The target is hydroxyacylglutathione hydrolase from Nematocida.

Target sequence: MQIIPIGARETNLMYIIVGPQNELVFVDPVEPMKIEKEAEQFLAAPETKIAVLTTHHHEDHSAGNAKIKRMHPTAAIYAGSHQSFATHICKDSDVISIGALRIECMHIPCHTQDSFAYTVYDTTSKESAAVFVGDTLFYLGCGIFFEGTAEMMHSALKKISGLPSDTIVYYGHEYKESNLQFRRMLIPDPEGLCSSERIFLTVGEERKHNFYMNTSLVEKNKEFSGKSPTEIIHTLRQMKNAYNSQK

Starting nanobody, numbered sequentially along the chain: EVQLQASGGGLVQAGGSLRLSCAASGSNIYIVSMAWYRQSPGKERELVAKSAGYKTTYADSVKGRFTISNDAAKNTVDLQMNSLKPEDTAVYYCNARPRGIFSSPGDTNDVWGQGTQVTVSS

This is the structural model for those sequences.
């Protein structure tokens, strides 16, 4: 399968997933005309199956779904809630089959109560799976706990961390440089990782180097002395929020 | 800005084989398509092979002899050229159609490699 990242607004990431049988899946198509234009070469196929995966209900992710449904009346729109204009409501551990694509749904409530990760497998290939995590996990960062707690974020990140190490993480926003600037206030860059042009890490790389997933990276820092992993996640989120407001 | 690095040309006897390779580099890019073109003296540049998504296209003159393959993770495209003929003598150009993740749709800035000489002796 092929994953085509498409920027929207200032930092949003939409995705086109193209399967080996010309299956066509959109992720968070907030700019429906833009993603339609980028997908045009694949839409000419007579039997192209069109589905939408919605990571959460926020306007900058879900707001294009109604327009996609009008442009493609038979499209299946998968989401965690009706707030996302869903035709299909996902439950934790649900499996979606779209031709040769297998999609495993993971409920990860914190950023929003309806937040889902979608792990996509090409059943004809041995290549690494892709996981679409919305705004729960960012490049060496995490999302704001708008509808949750540090305990909920810890649980959500632990579920993602349980995926195979070679799974490629596709984020809801492009935040690499912003998250690295904050991270550098606390710990040095991982050797050899952040100097590349890569903006999508593996689950293994996030598990090892993301201090929201691996709180041992910062536990010796004065600010975190004696804190549990959940207390460290809470403190890190508060520090990042304060850092953002000063910028 | 996307840059293309092509390699693998040279001199070979008729019936021989060569493998051309091309790698695309740049910040925050994805490659919509990669292709090989060729140009002989006094002729127009012609498409040899193109790879876009799961689709491949070949010129009729190379079908069954040439194979295009891509590695999307490395942003590379290779052209395996088998059963080479003197008529395959040309400068071979790699072409890419990159898309910046935040670029507007319809912005098409094809990028061309330097070209590599392939010479097939009879």
């Amino acid at each position: 399968m092929q994953i085509i990242p498409i920027g929207a607004r200032e930092t949003n990431l939409m995705y086109i997933i193209v399967g080996p049988q010309n299956e066509l899946v959109f992720v968070d198509p907030v700019e429906p005309m833009k993603i339609e234009k980028e997908a045009e070469q694949f839409l000419a196929a007579p039997e192209t199956k069109i589905a939408v995966l919605t990571t959460h209900h926020h306007e900058d992710h879900s707001a294009g779904n109604a327009k996609i449904k009008r442009m493609h009346p038979t499209a299946a729109i998968y989401a965690g809630s009706h707030q996302s204009f869903a035709t299909h409501i996902c439950k934790d551990s649900d499996v979606i089959s779209i031709g040769a694509l297998r999609i495993e749904c993971m409920h990860i409530p914190c950023h929003t109560q309806d937040s889902f990760a979608y792990t996509v497998y090409d059943t004809t290939s041995k290549e690494s799976a892709a996981v679409f995590v919305g705004d729960t996990l960012f490049y060496l960062g995490c999302g704001i706990f708008f509808e949750g707690t540090a305990e909920m974020m810890h649980s959500a990140l632990k579920k993602i961390s349980g995926l195979p190490s070679d799974t490629i993480v596709y984020y809801g926003h492009e935040y690499k440089e912003s998250n690295l600037q904050f991270r550098r206030m606390l710990i040095p860059d991982p050797e050899g990782l952040c100097s590349s042009e890569r903006i999508f890490l593996t689950v293994g790389e996030e598990r090892k180097h993301n201090f929201y997933m691996n709180t041992s990276l910062v536990e010796k820092n004065k600010e975190f002395s004696g804190k549990s992993p959940t207390e460290i996640i809470h403190t890190l989120r508060q520090m990042k929020n304060a850092y953002n407001s000063q910028k | 800005e996307v840059q293309l690095q092509a390699s693998g040309g040279g001199l070979v006897q008729a019936g021989g084989s060569l493998r051309l390779s091309c790698a695309a580099s740049g910040s925050n890019i994805y490659i919509v398509s990669m292709a090989w073109y060729r140009q002989s003296p006094g002729k127009e540049r012609e498409l040899v092979a193109k790879s876009a998504g799961y689709k491949t296209t070949y010129a009729d003159s190379v079908k069954g002899r040439f194979t295009i393959s891509n590695d999307a993770a490395k942003n590379t495209v290779d052209l395996q050229m088998n059963s080479l003929k003197p008529e395959d003598t040309a400068v071979y150009y790699c072409n890419a159609r990159p898309r910046g993740i935040f670029s507007s749709p319809g912005d098409t800035n094809d990028v061309w490699g330097q070209g590599t000489q392939v010479t097939v002796s009879s």

All structures and binding outcomes here are computed predictions, and none comes from an assay.

Trial 1 makes Tyr54Leu in the binder's CDR2. Predicted verdict: an equivalent binder. The parent, here the starting nanobody, has no reliable placement on the target. The variant sets Leu54 against target Asn22 and Phe42, a plausible hydrophobic contact that brings no clear gain, so the parent stays.

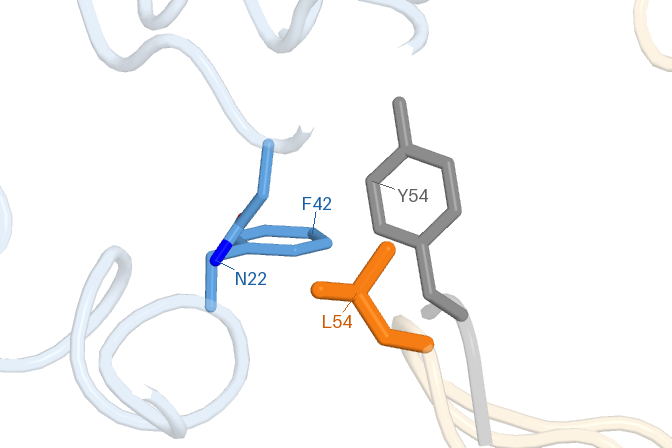
Tyr54Leu near target Asn22 and Phe42, with the old binder laid onto the new pose, the old side chain gray, the new one orange and target residues blue. Only one of the repeated predictions is pictured each time, with dashes for its possible hydrogen bonds; some don't hold up in repeat predictions, and the text doesn't count them.

Trial 2 makes Phe102Ile in CDR3. The complex is predicted to bind less tightly than the parent's. The mutation trades an aromatic ring for a smaller, branched side chain, but neither design docks convincingly, so contacts cannot explain the loss.

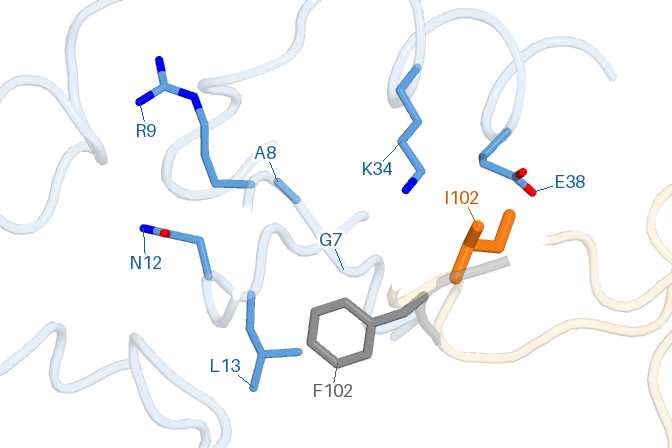
Phe102Ile with target Gly7, Asn12, Leu13 and Lys34.

Trial 3 makes Asn28His in CDR1. Predicted binding is on par with the parent's. His28 hydrogen bonds to target Glu174 and rests against it and Ile199. Histidine's polar ring suits this partly acidic, partly hydrophobic spot, yet it offers no clear advantage and is not kept.

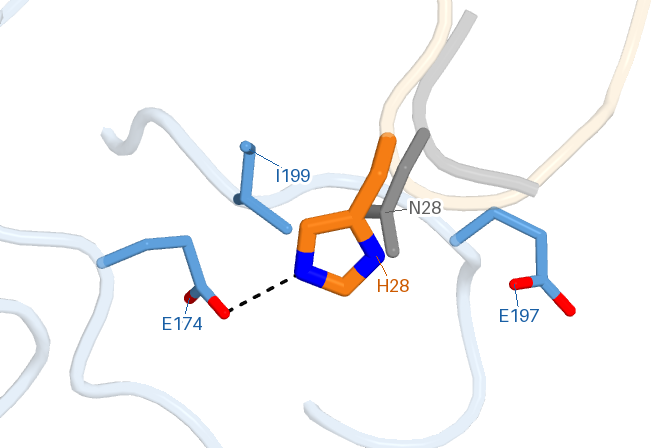
Asn28His with target Glu174, Glu197 and Ile199.

Trial 4 makes Tyr54Gly. The predicted verdict is an equivalent binder. With the side chain gone, the backbone of Gly54 hydrogen bonds to target Gln2. The parent is unchanged, and at this stage it appears not to depend on the tyrosine ring.

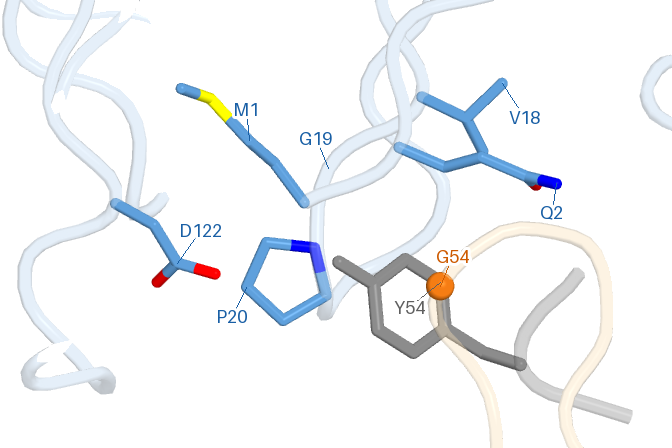
Tyr54Gly with target Met1, Gln2, Val18 and Pro20.

Trial 5 combines Lys55Arg in CDR2 with Phe102Tyr and Ser103Pro in CDR3. The modelled complex is weaker than the parent's. The mutations keep a positive charge, add a hydroxyl to the ring and restrict the loop backbone. No dependable pose emerges, and none can be blamed individually.

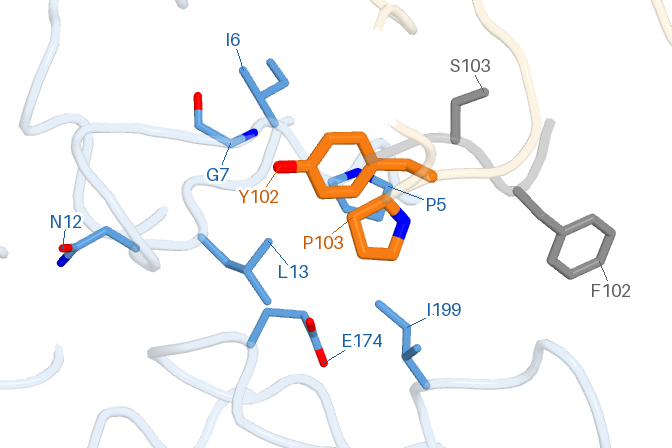
Phe102Tyr and Ser103Pro near target Pro5, Gly7, Leu13 and Glu174, with the old binder laid onto the new pose.

Trial 6 pairs Gly53Asp with Tyr54Gly in CDR2. Binding is expected to be worse than the parent's. Tyr54Gly was neutral alone, which points to the aspartate or to the combination. Adding a charge while losing flexibility at position 53 may be unfavorable, though there are no trustworthy contacts to check.

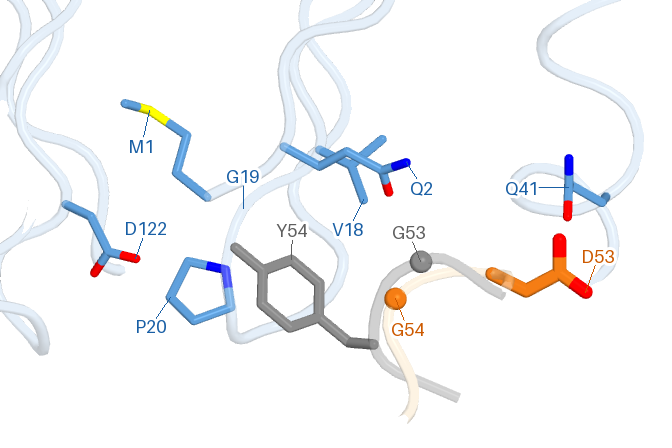
Gly53Asp and Tyr54Gly with target Met1, Gln2, Gln41 and Asp122.

Trial 7 makes Phe102Asp. The prediction is an impaired binder. A small, charged side chain replaces the hydrophobic ring, and the placement remains uncertain. Together with the isoleucine result, this hints that the ring itself matters.

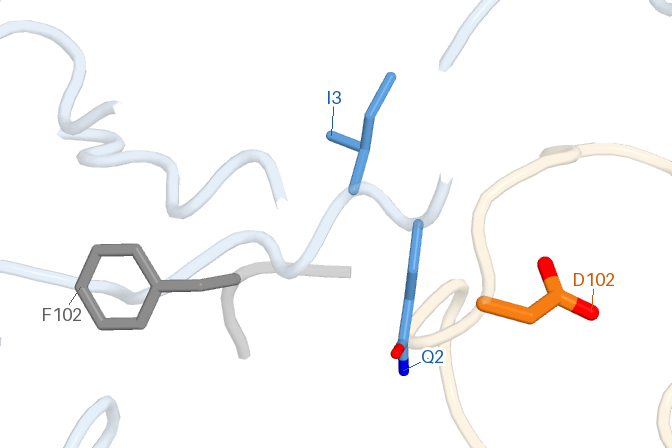
Phe102Asp near target Gln2 and Ile3, with the old binder laid onto the new pose.

Trial 8 pairs Ala52Arg with Gly53Lys in CDR2. The complex is computed to bind less tightly than the parent's. Long, positive side chains replace very small residues and might crowd the loop, but without a settled pose that is a guess.

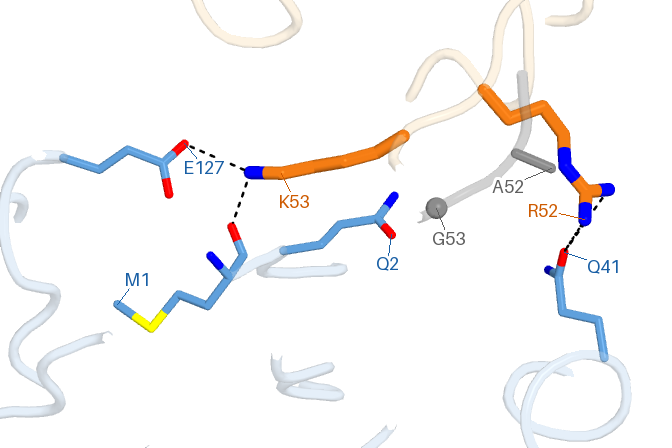
Ala52Arg and Gly53Lys with target Met1, Gln2, Gln41 and Glu127.

Trial 9 combines Tyr30Gly in CDR1 with Ile101Leu and Ser103Arg in CDR3. Predicted binding is worse than the parent's. The set removes an aromatic ring, reshapes a hydrophobic side chain and adds a charge. No reliable interface forms to show which matters.

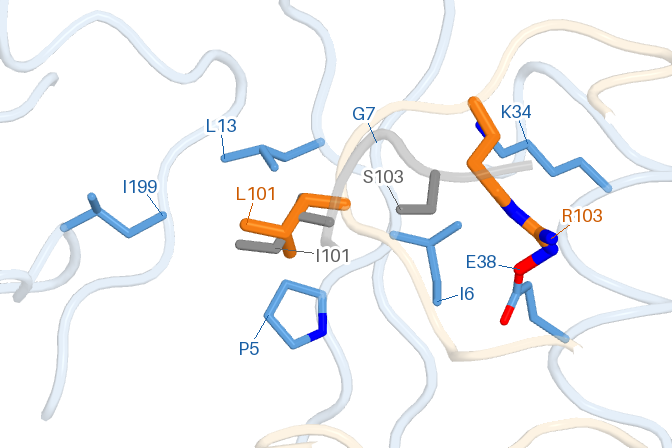
Ile101Leu and Ser103Arg with target Pro5, Leu13, Lys34 and Glu38.

Trial 10 pairs Tyr54Arg in CDR2 with Arg99Pro in CDR3. Predicted verdict: an impaired binder. CDR2 gains a positive charge, while CDR3 loses one along with a backbone hydrogen bond donor. The docking stays unresolved and offers no explanation.

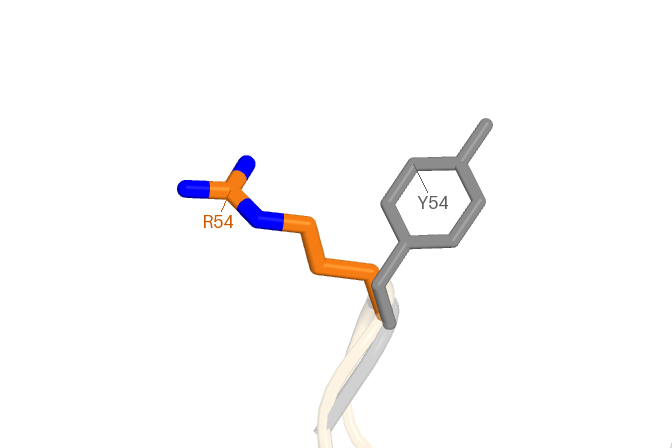
Tyr54Arg, with the old binder laid onto the new pose and no target residue close enough to draw.

Trial 11 makes Val32Lys in CDR1. The complex is predicted to bind more tightly than the parent's, and this variant becomes the parent. The nanobody now has a defined pose, in which Lys32 only grazes Glu38 on a target helix. A positive charge near that acid may help orient the binder, but so light a contact does not fully explain the gain.

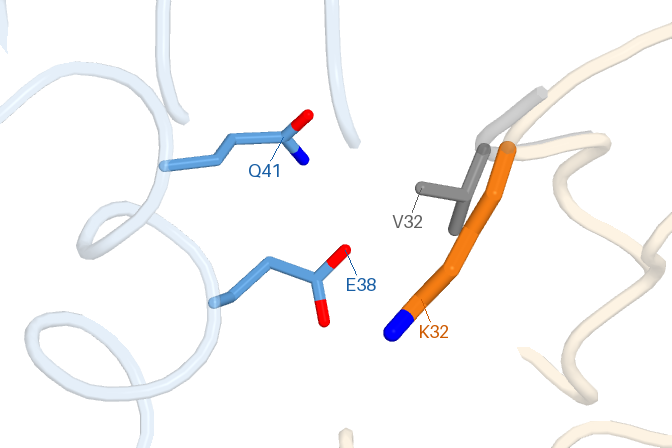
Val32Lys with target Glu38 and Gln41.

Trial 12 combines Arg99Asp, Ile101Ser and Ser103Asn in CDR3. Predicted binding is far worse than the new parent's. In the parent, Arg99 forms a salt bridge with target Glu38 and hydrogen bonds to the backbone of Pro5. Ile101 lies against target Pro5 and Ile6 and makes a backbone-to-backbone hydrogen bond with Gly7, while Ser103 just brushes target Lys34.

The variant loses the defined pose. Aspartate would be expected to repel Glu38, and serine offers little hydrophobic surface, although the effects are not separated here.

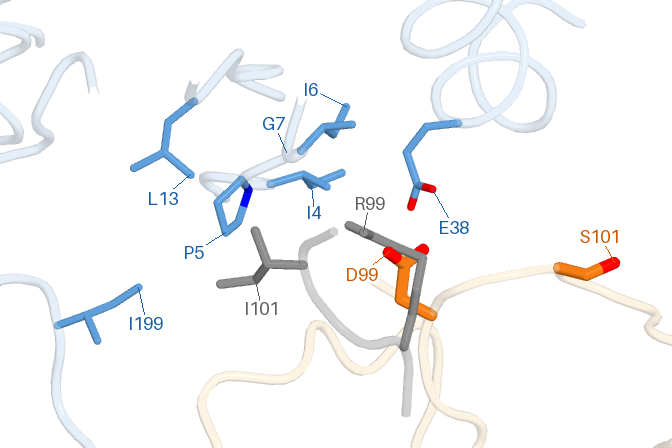
Arg99Asp and Ile101Ser near target Pro5, Ile6, Gly7 and Glu38, with the variant laid onto the earlier design's pose.

Trial 13 makes Phe102Ala. The prediction is a greatly impaired binder. The parent's Phe102 nestles among target Gly7, Thr11, Asn12, Leu13 and Glu174, and its backbone hydrogen bonds to Lys34. With alanine, the binder no longer docks reliably. A methyl group probably cannot fill the space the ring occupies, and a need for that broad, flat surface would also fit the isoleucine and aspartate results.

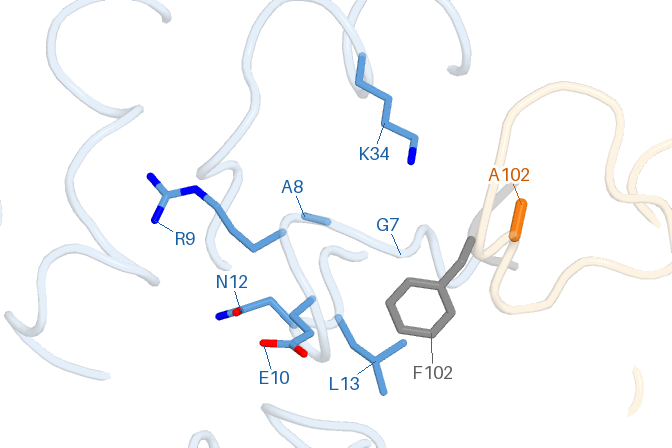
Phe102Ala with target Gly7, Asn12, Leu13 and Lys34.

Trial 14 pairs Asn28Leu in CDR1 with Tyr54Leu in CDR2. The modelled complex is tighter than the parent's, and both mutations are carried forward. Asn28 only skimmed target Glu174 and Ile199, whereas Leu28 sits firmly against them. Tyr54 hydrogen bonded to the backbone of target Met1 and contacted Met1, Val18, Gly19 and Pro20. Leu54 gives up that bond and settles on Met1, Gln2 and Val18. The binder's Tyr30 also gains contact with target Pro5.

A better hydrophobic fit may account for the gain. Tyr54Leu was neutral in the starting design, but neither mutation is tested alone on this parent, so the credit stays with the pair.

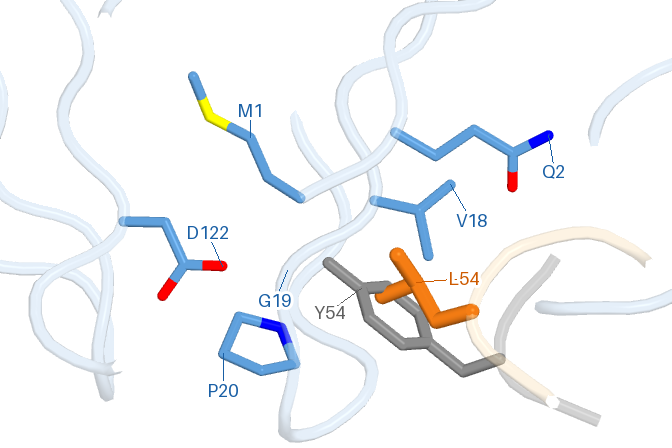
Tyr54Leu with target Met1, Gln2, Val18 and Pro20.

Trial 15 pairs Gly26Val in CDR1 with Phe102Asn in CDR3. Binding is computed to be far worse than the parent's. In the parent, Gly26 lightly meets target Glu197, and Phe102 presses against Gly7, Thr11, Leu13 and Glu174. The variant has no dependable placement. Losing the ring is a likely cause, given the alanine result, though valine's extra bulk may contribute.

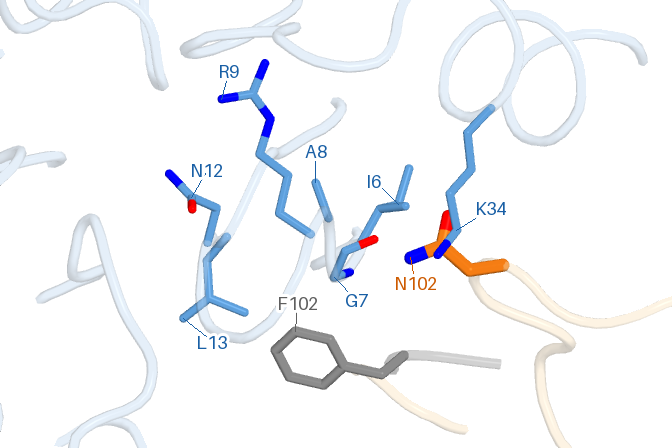
Phe102Asn near target Gly7, Asn12, Leu13 and Lys34, with the variant laid onto the earlier design's pose.

Trial 16 combines Arg97Asp, Pro98Tyr and Gly106Ser in CDR3. Predicted verdict: a greatly improved binder, and all three mutations are kept. Positions 97 and 98 make no lasting target contact before or after. Gly106 grazed target Glu38, and Ser106 grazes Lys37 instead. The binder's Arg99 loses its packing against Glu38 but keeps the salt bridge, and Ile101 loses contact with target Ile6.

These contacts do not explain the gain. The mutations may change the shape that CDR3 prefers, but none is isolated.

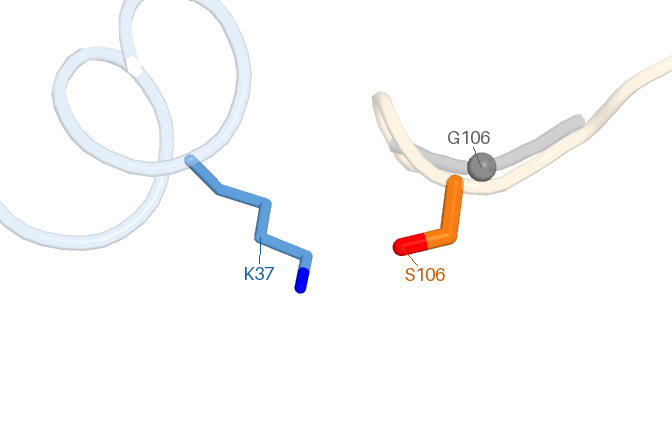
Gly106Ser with target Lys37.

This variant is the best design overall, with a confidently modelled interface and far better predicted binding than the starting nanobody. It carries Asn28Leu, Val32Lys, Tyr54Leu, Arg97Asp, Pro98Tyr and Gly106Ser.

Final sequence: EVQLQASGGGLVQAGGSLRLSCAASGSLIYIKSMAWYRQSPGKERELVAKSAGLKTTYADSVKGRFTISNDAAKNTVDLQMNSLKPEDTAVYYCNADYRGIFSSPSDTNDVWGQGTQVTVSS

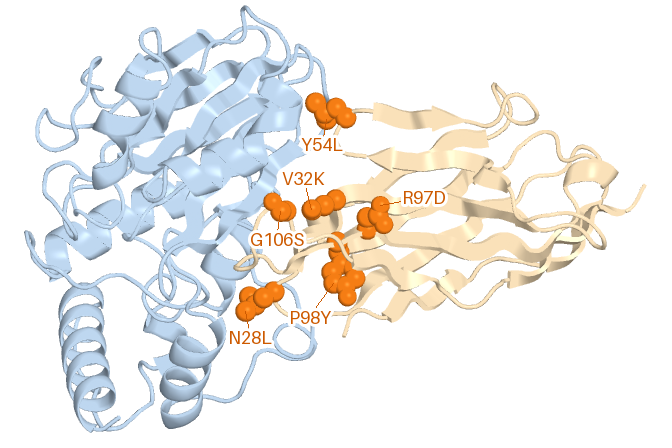
The final complex, with the target pale blue, the binder pale orange and side chains that differ from the start as orange spheres.

The predictions favor a binder whose CDR3 lies between the target's N-terminal strand and the helix carrying Lys34, Lys37 and Glu38. Phenylalanine at binder position 102 has the clearest support, filling the space by target Gly7, Thr11, Leu13 and Glu174. Arg99 supplies a positive partner for target Glu38 and a hydrogen bond to the Pro5 backbone. Hydrophobic Ile101 covers target Pro5 and bonds through its backbone to Gly7, while Pro105 rests on the helix.

Around this core, the models favor hydrophobic side chains: Leu28 on target Glu174 and Ile199, Leu54 on Met1, Gln2 and Val18, and Tyr30 on Ile4 and Pro5, with a hydrogen bond to Gln2. The backbones of binder Gly26 and Ser27 hydrogen bond to target Glu197. Lys32 and the set of Asp97, Tyr98 and Ser106 are also favored despite making little direct contact.

The predictions argue against smaller or polar replacements for the binder's Phe102. Less firmly, since these were only tried in combinations, they disfavor replacing Arg99 or Ile101 and putting charged side chains at positions 52 and 53.